Engineer: The target is a DUF2007 domain-containing protein from Nitriliruptor sp., possibly just one domain of it, and the binder is an 80-residue minibinder.

Target: MLEQPEREQQRVVVIASDQAQADLLVAALQASGIPAAATITTVRLGHEWVQGHAVSVTATDEGLALALLRDLGAPPPPSTDDDPTRR

Starting design: SERARREMLRSKLMRVIGMYRDVKKAAAKEEEEEEEEGEFLWSPKSRKKFMKMIRKVLKMLLKELGDKALKRFVDKVLNQ

Predicted starting complex, target first:
Amino acid sequence: MLEQPEREQQRVVVIASDQAQADLLVAALQASGIPAAATITTVRLGHEWVQGHAVSVTATDEGLALALLRDLGAPPPPSTDDDPTRR
Amino acid sequence: SERARREMLRSKLMRVIGMYRDVKKAAAKEEEEEEEEGEFLWSPKSRKKFMKMIRKVLKMLLKELGDKALKRFVDKVLNQ
Repeated sequence: MLEQPEREQQRVVVIASDQAQADLLVAALQASGIPAAATITTVRLGHEWVQGHAVSVTATDEGLALALLRDLGAPPPPSTDDDPTRR
Repeated sequence: SERARREMLRSKLMRVIGMYRDVKKAAAKEEEEEEEEGEFLWSPKSRKKFMKMIRKVLKMLLKELGDKALKRFVDKVLNQ
């Protein structure tokens, strides 16, 4: 019986440079009723691989999470760094 | 369960209070001398932004917990 629609797809909404920032953002999301977790990960930053703290939520909650994080003043996720005006 | 969620939120609150105290301690240490080699090197602007976020998150946690005694305790910590 598979009733499990494996659909709790996780989306990274921010990558913090230290654990304190990640923990703070997770706390904010949890206080708003958005389940979130932070994990240590290796991310590509330009041509280097660096350690970061990825905060993730379900795909369903992604929009609300991004709006909350923006309101808190958190940096946008790295993918928004492909602003074409810099080319 | 609801009880587990409230315990989790209370734990997050205490963690965030710890962050507040750490940032305050780092600011006092910076005034006392230059950068030794603490791994915790923050510019004054970054510290102010982080403190603003801390205050906002503390308010969100307190609102969700609804504990008036805890709110008074946090208010005392923040206003000292």

How does the binder sit?

Analyst: Two of its helices lie against the target. From helix 1, R5, M8 and L9 meet target Q30, K12 rests on target A27, R15 forms a salt bridge with target D23, and V16 and M19 reach target L24. From helix 2, F50, M53, I54, V57, M60 and L61 cover a largely nonpolar patch including target L24, A28, A31 and L72, while K56 hydrogen-bonds to the backbone of target D71. All structures and binding changes here are computed predictions, not observations. Each candidate is compared with the reference, the best design so far.

Engineer: What does V16→L/L61→K do?

Analyst: Predicted affinity falls sharply, and no reliable pose emerges. In the reference, binder V16 touches target L24 and binder L61 touches target A31. Extra bulk at 16 or a charge at 61 could disturb those nonpolar contacts, but the pair doesn't separate the two.

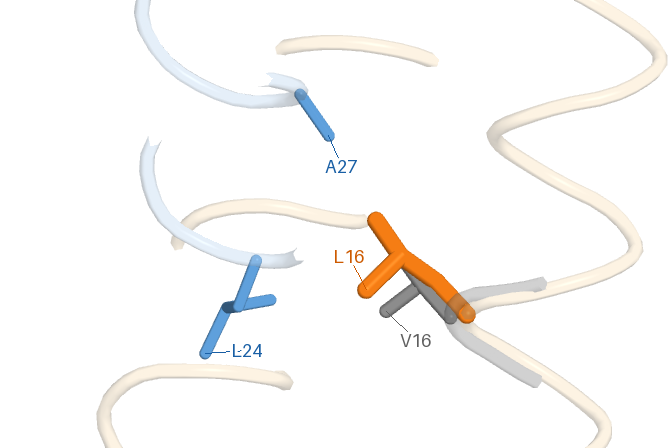
Binder V16→L near target L24 and A27, overlaid on the reference pose, with the old side chain gray, the new one orange and target residues blue. Throughout, dashed lines are the polar contacts of just the one model drawn; the description keeps to bonds found in a majority of the models.

Engineer: And R15→E/V16→T?

Analyst: The modelled interaction gets weaker. Binder 15 loses its salt bridge to target D23, and the more polar threonine at 16 only grazes target L24 and A27. An acid probably suits the neighborhood of D23 poorly, though either swap could contribute.

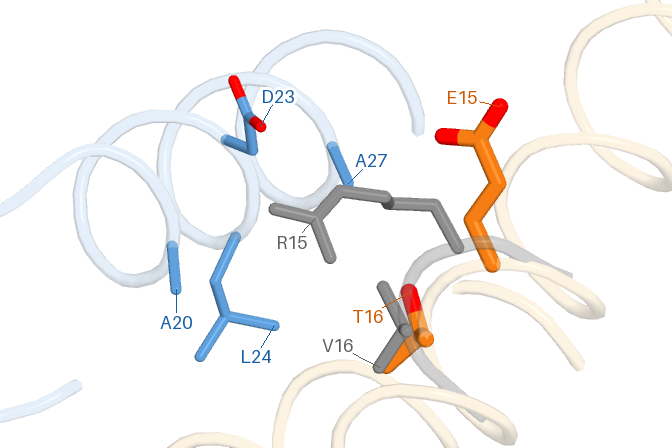
Binder R15→E/V16→T with target A20, D23, L24 and A27.

Engineer: How does I54→T fare alone?

Analyst: It is predicted to be very harmful. Binder I54 sits against target L24, and with threonine the complex has no dependable pose. Threonine keeps the branching but is smaller and polar, which suggests this spot needs isoleucine's hydrophobic bulk.

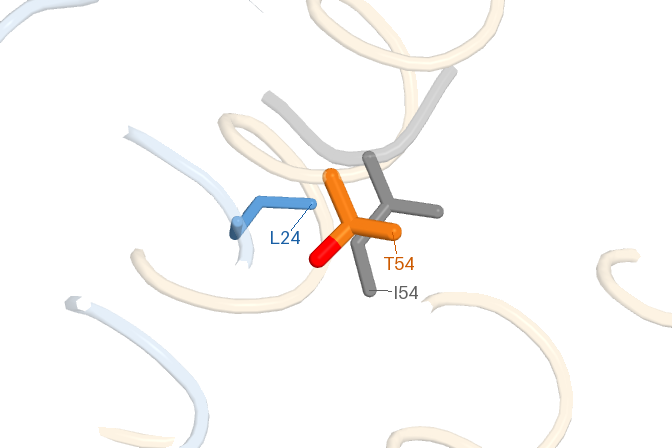
Binder I54→T beside target L24.

Engineer: What about K12→H/M19→I?

Analyst: Predicted affinity rises, and this candidate becomes the reference. Binder H12 keeps lysine's contact with target A27 and adds target Q30. Binder I19 touches only target A20, whereas methionine also reached D23 and L24, and binder K56 loses its hydrogen bond to target D71. Less flexible side chains may settle more readily on this surface, but the contacts don't clearly explain the gain, and neither swap can take sole credit.

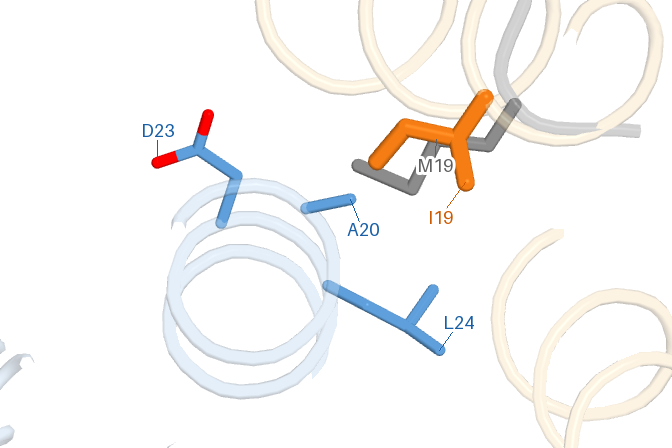
Binder M19→I with target A20, D23 and L24.

Engineer: With those carried forward, what comes of M53→A/V57→Y?

Analyst: The modelled interaction gets much weaker, leaving the placement uncertain. Binder M53 lay on target L24 and L72, and V57 nestled among target L24, A27, A28 and L72. Alanine may leave a gap, while tyrosine may be too large for valine's space.

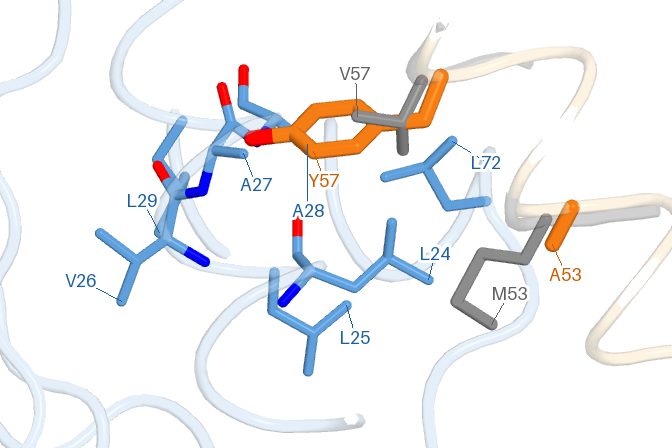
Binder M53→A/V57→Y overlaid on the reference pose, near target L24, A27, A28 and L72.

Engineer: And M8→N/I54→Y?

Analyst: Predicted affinity drops steeply. Binder N8 trades packing on target Q30 for a hydrogen bond to it, and Y54 still touches target L24. Binder R5 loses its bond to the Q30 backbone, while binder loop residue L41 gains target I15, S17 and V43. Those contacts don't account for so large a loss, though tyrosine may fit poorly at 54.

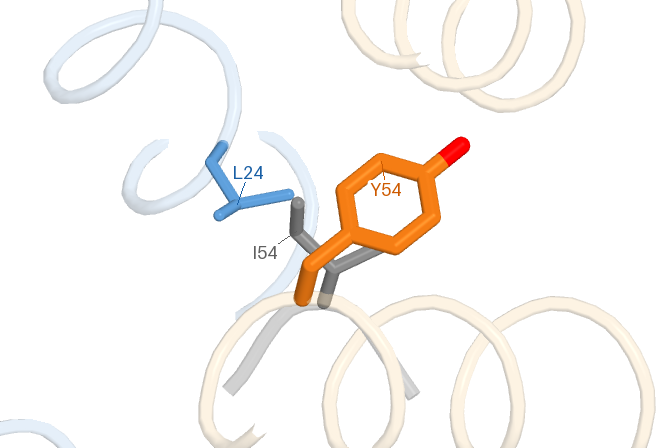
Binder I54→Y beside target L24.

Engineer: Does E32→D matter?

Analyst: It is predicted to be harmless, with no clear gain, so the reference stays. Neither acid makes lasting contact with the target from this binder loop position, and the charge is preserved.

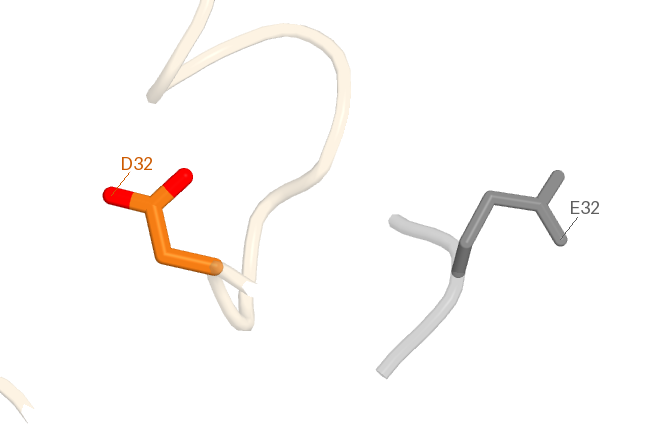
Binder E32→D, with the old binder overlaid on the new pose and no target residue close enough to draw.

Engineer: What happens with L61→N?

Analyst: The modelled interaction becomes far weaker. Binder L61 covered target A31, and asparagine yields no trustworthy pose. An alanine side chain offers an amide no hydrogen-bonding partner, so the likely requirement is a nonpolar group, which would also fit the earlier lysine result.

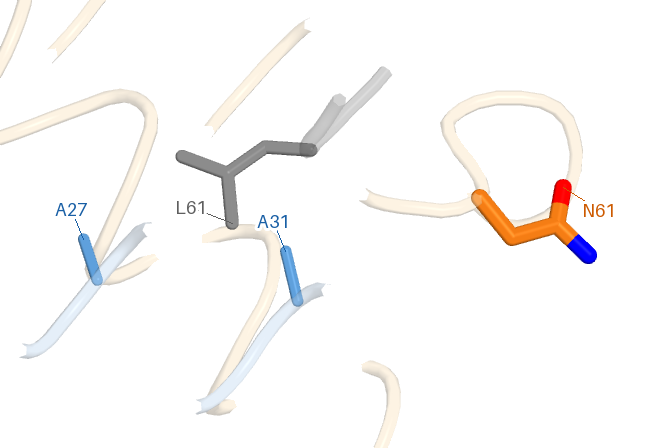
Binder L61→N overlaid on the reference pose, near target A27 and A31.

Engineer: How about R5→A/I54→L?

Analyst: The pair is predicted to be strongly harmful, and the binder has no clear placement. Alanine cannot make binder R5's side-chain hydrogen bond to the backbone of target Q30. Leucine is as hydrophobic as isoleucine but branches differently, which could matter against target L24. Either change might be responsible.

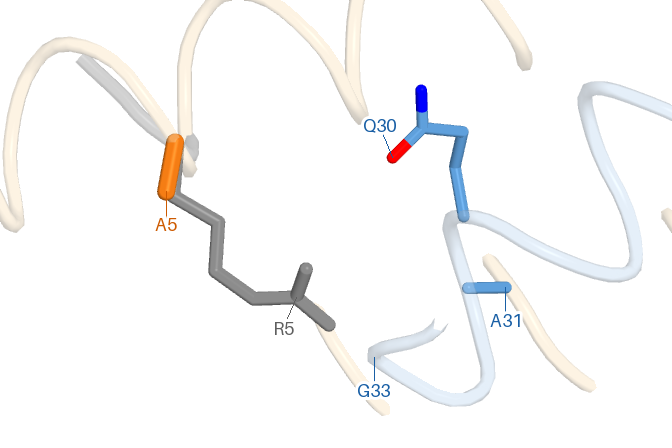
Binder R5→A overlaid on the reference pose, near target Q30, A31 and G33.

Engineer: What does S43→M do?

Analyst: Predicted affinity stays about level. Serine in this binder loop has no regular target partner, while the longer methionine reaches target S17. Touching a small polar residue apparently adds little, and the swap isn't kept.

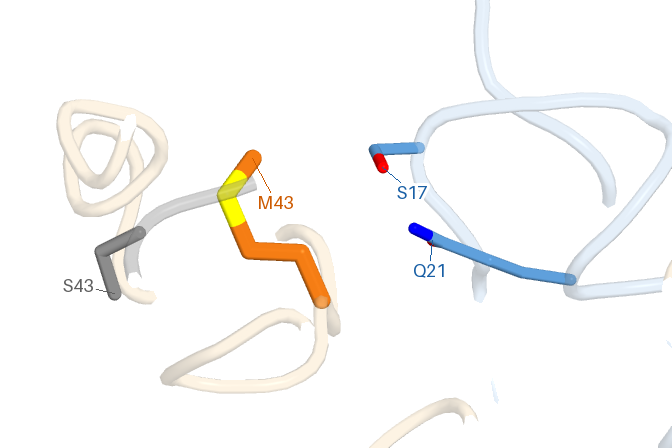
Binder S43→M near target S17 and Q21, with the old binder overlaid on the new pose.

Engineer: And R15→F/L41→K?

Analyst: Predicted affinity falls a long way, with no convincing pose. Binder R15 both leans on target D23 and pairs with its charge, and phenylalanine cannot supply that pairing. Binder L41 has no persistent target contact in the reference, so I suspect the lost salt bridge, although lysine's effect isn't isolated.

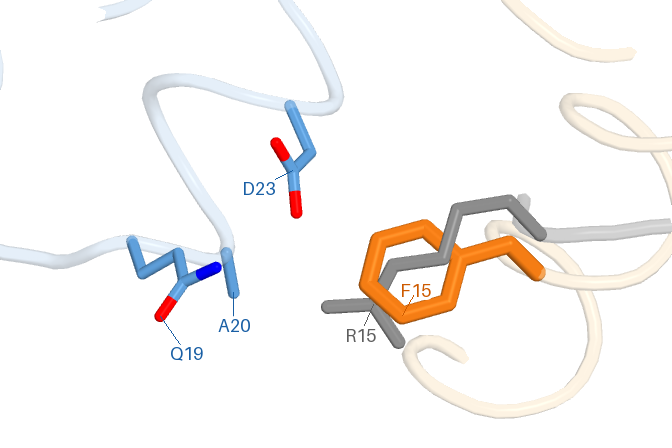
Binder R15→F with target Q19, A20 and D23.

Engineer: What about K76→R?

Analyst: The modelled interaction is essentially unchanged, and the reference stands. This position in binder helix 3 stays positive and engages the target with neither side chain.

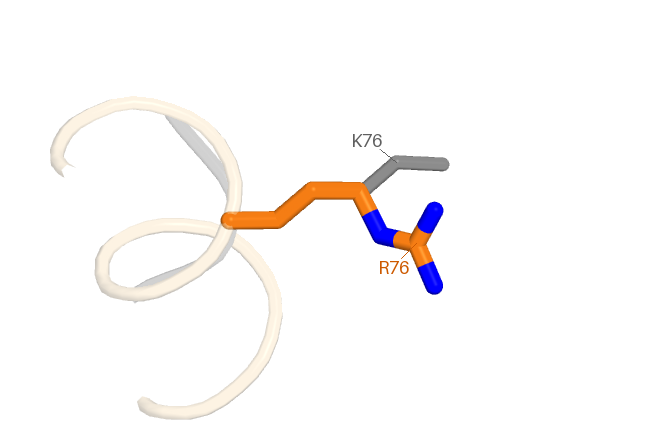
Binder K76→R, with no target residue close enough to draw.

Engineer: How does F50→L/M60→I come out?

Analyst: It is predicted to be harmless but no improvement, so it isn't carried forward. Binder L50 keeps target Q21 and L24 but loses A20. Binder I60 only brushes target A28, A31, S32, L68 and L72, where methionine packed on A28 and L68. Other contacts shift too, including a new hydrogen bond from binder H12 to target Q30. Both replacements remain hydrophobic, and small gains and losses may cancel.

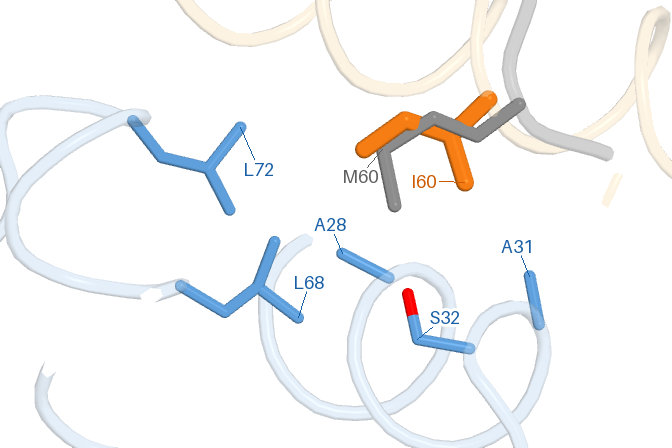
Binder M60→I with target A28, A31, S32, L68 and L72.

Engineer: And L41→A/L61→A?

Analyst: The modelled interaction gets much weaker, and the pose is unresolved. Binder L41 had no stable target partner, whereas L61 rested on target A31. Alanine is nonpolar but short, so if 61 is the cause, that position needs reach as well as hydrophobicity.

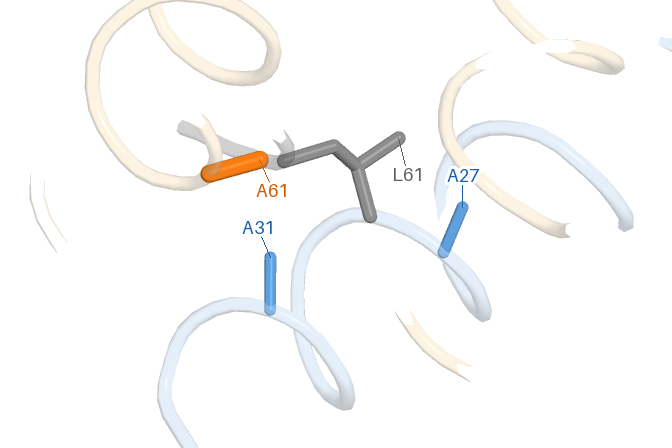
Binder L61→A near target A27 and A31.

Engineer: What follows from R5→S/I54→F?

Analyst: Predicted affinity falls heavily, with no reliable arrangement of the complex. Serine is probably too short for binder R5's bond to the target Q30 backbone, and phenylalanine may crowd target L24. Every candidate changing binder 54 so far fares badly, but only threonine appears alone, so R5's own importance remains uncertain.

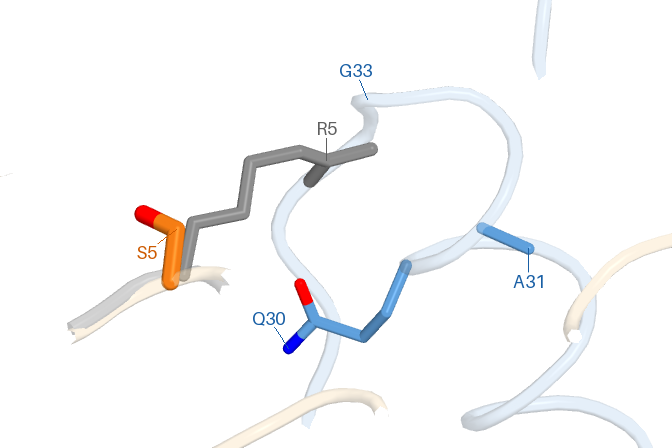
Binder R5→S overlaid on the reference pose, near target Q30, A31 and G33.

Engineer: What about L41→F by itself?

Analyst: Predicted affinity hardly moves, and the reference is retained. Neither leucine nor phenylalanine holds a contact with the target here, so the larger ring seems to have nothing to exploit.

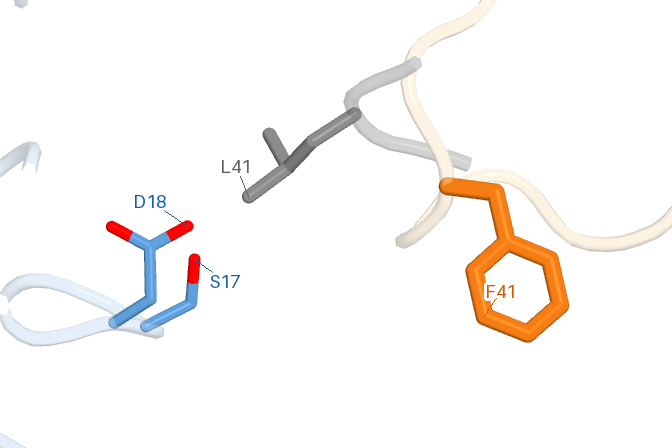
Binder L41→F near target S17 and D18.

Engineer: And M53→F/M60→F?

Analyst: That is predicted to be highly harmful, and no credible pose results. In the reference, binder M53 fits against target L24 and L72, and M60 against target A28 and L68. Rigid rings may fail to follow surfaces that flexible methionines can, although just one of them could be the problem.

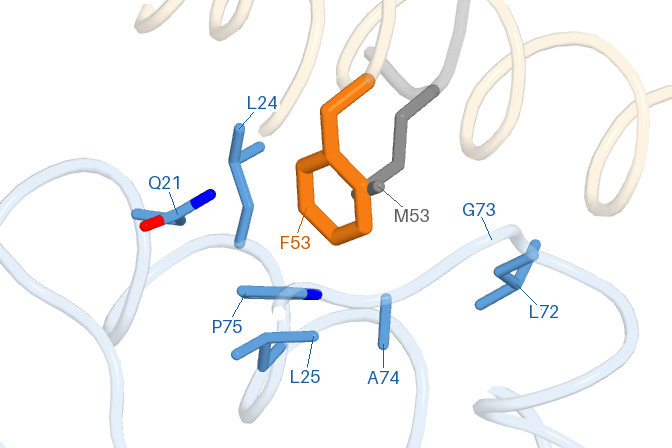
Binder M53→F near target Q21, L24, L25, L72 and A74.

Engineer: What does the binder swap A27→I do?

Analyst: The modelled interaction gets stronger, making this the new reference. Binder 27, in helix 1, makes no sustained target contact before or after. The changes lie elsewhere: binder L41 gains target I15, and binder W42 packs on target V14 and forms a backbone-to-backbone hydrogen bond with target I15. Meanwhile binder M53 loses target L24, and M60 loses target L68. The larger side chain may help position the loop against the target's strand, but that indirect route is an inference.

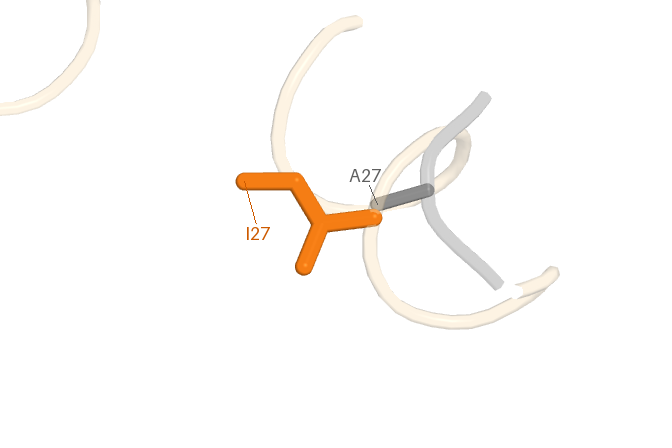
Binder A27→I, with no target residue close enough to draw.

Engineer: From there, how does F40→L/W42→F fare?

Analyst: Predicted affinity falls. Binder F40 lay on target L45. Binder W42 packed on target V14, A16, Q21, L25 and A74, and its backbone hydrogen-bonded to target I15 and S17. Neither replacement keeps a steady hold, and neighboring binder L41 and P44 lose target I15 and Q21, although binder M53 regains target L24. The large aromatics probably anchor the loop, but their shares aren't separated.

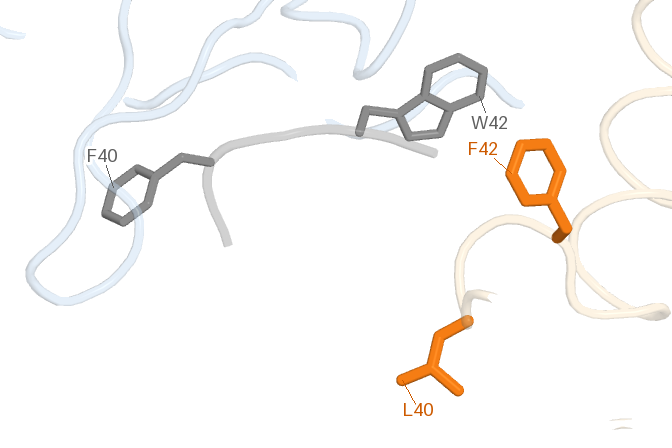
Binder F40→L/W42→F, with the old binder overlaid on the new pose and no target residue close enough to draw.

Engineer: Which design comes out best overall?

Analyst: The one carrying K12→H/M19→I/A27→I. Its predicted affinity is far above the starting design's, and its interface is modelled with confidence.

Final design: SERARREMLRSHLMRVIGIYRDVKKAIAKEEEEEEEEGEFLWSPKSRKKFMKMIRKVLKMLLKELGDKALKRFVDKVLNQ

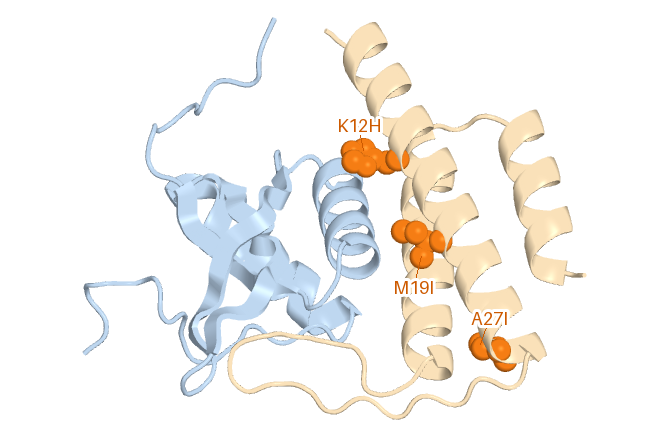
The final complex, with the target pale blue, the binder pale orange and side chains that differ from the start as orange spheres.

Engineer: So what does this target want from a binder?

Analyst: The predictions favor closely fitted nonpolar side chains over target L24, A27, A28, A31 and L72. On the binder, that means I54 and L61, the best-supported requirements, along with V16, M53 and V57. Binder 50 and 60 tolerate leucine and isoleucine together.

Around that patch, they favor a positive residue at binder 15 facing target D23, the H12 and I19 pair, and keeping R5 and K56, which bond to the backbone of target Q30 and D71. They also favor I27, together with F40 and W42 in a binder loop that lies along the target's strand at V14 and I15.

The changes to avoid are polar side chains at binder 54 or 61 and, on the less certain evidence of paired swaps, losing the charge at 15, shrinking the loop's aromatics, or putting rings at 53, 54, 57 or 60.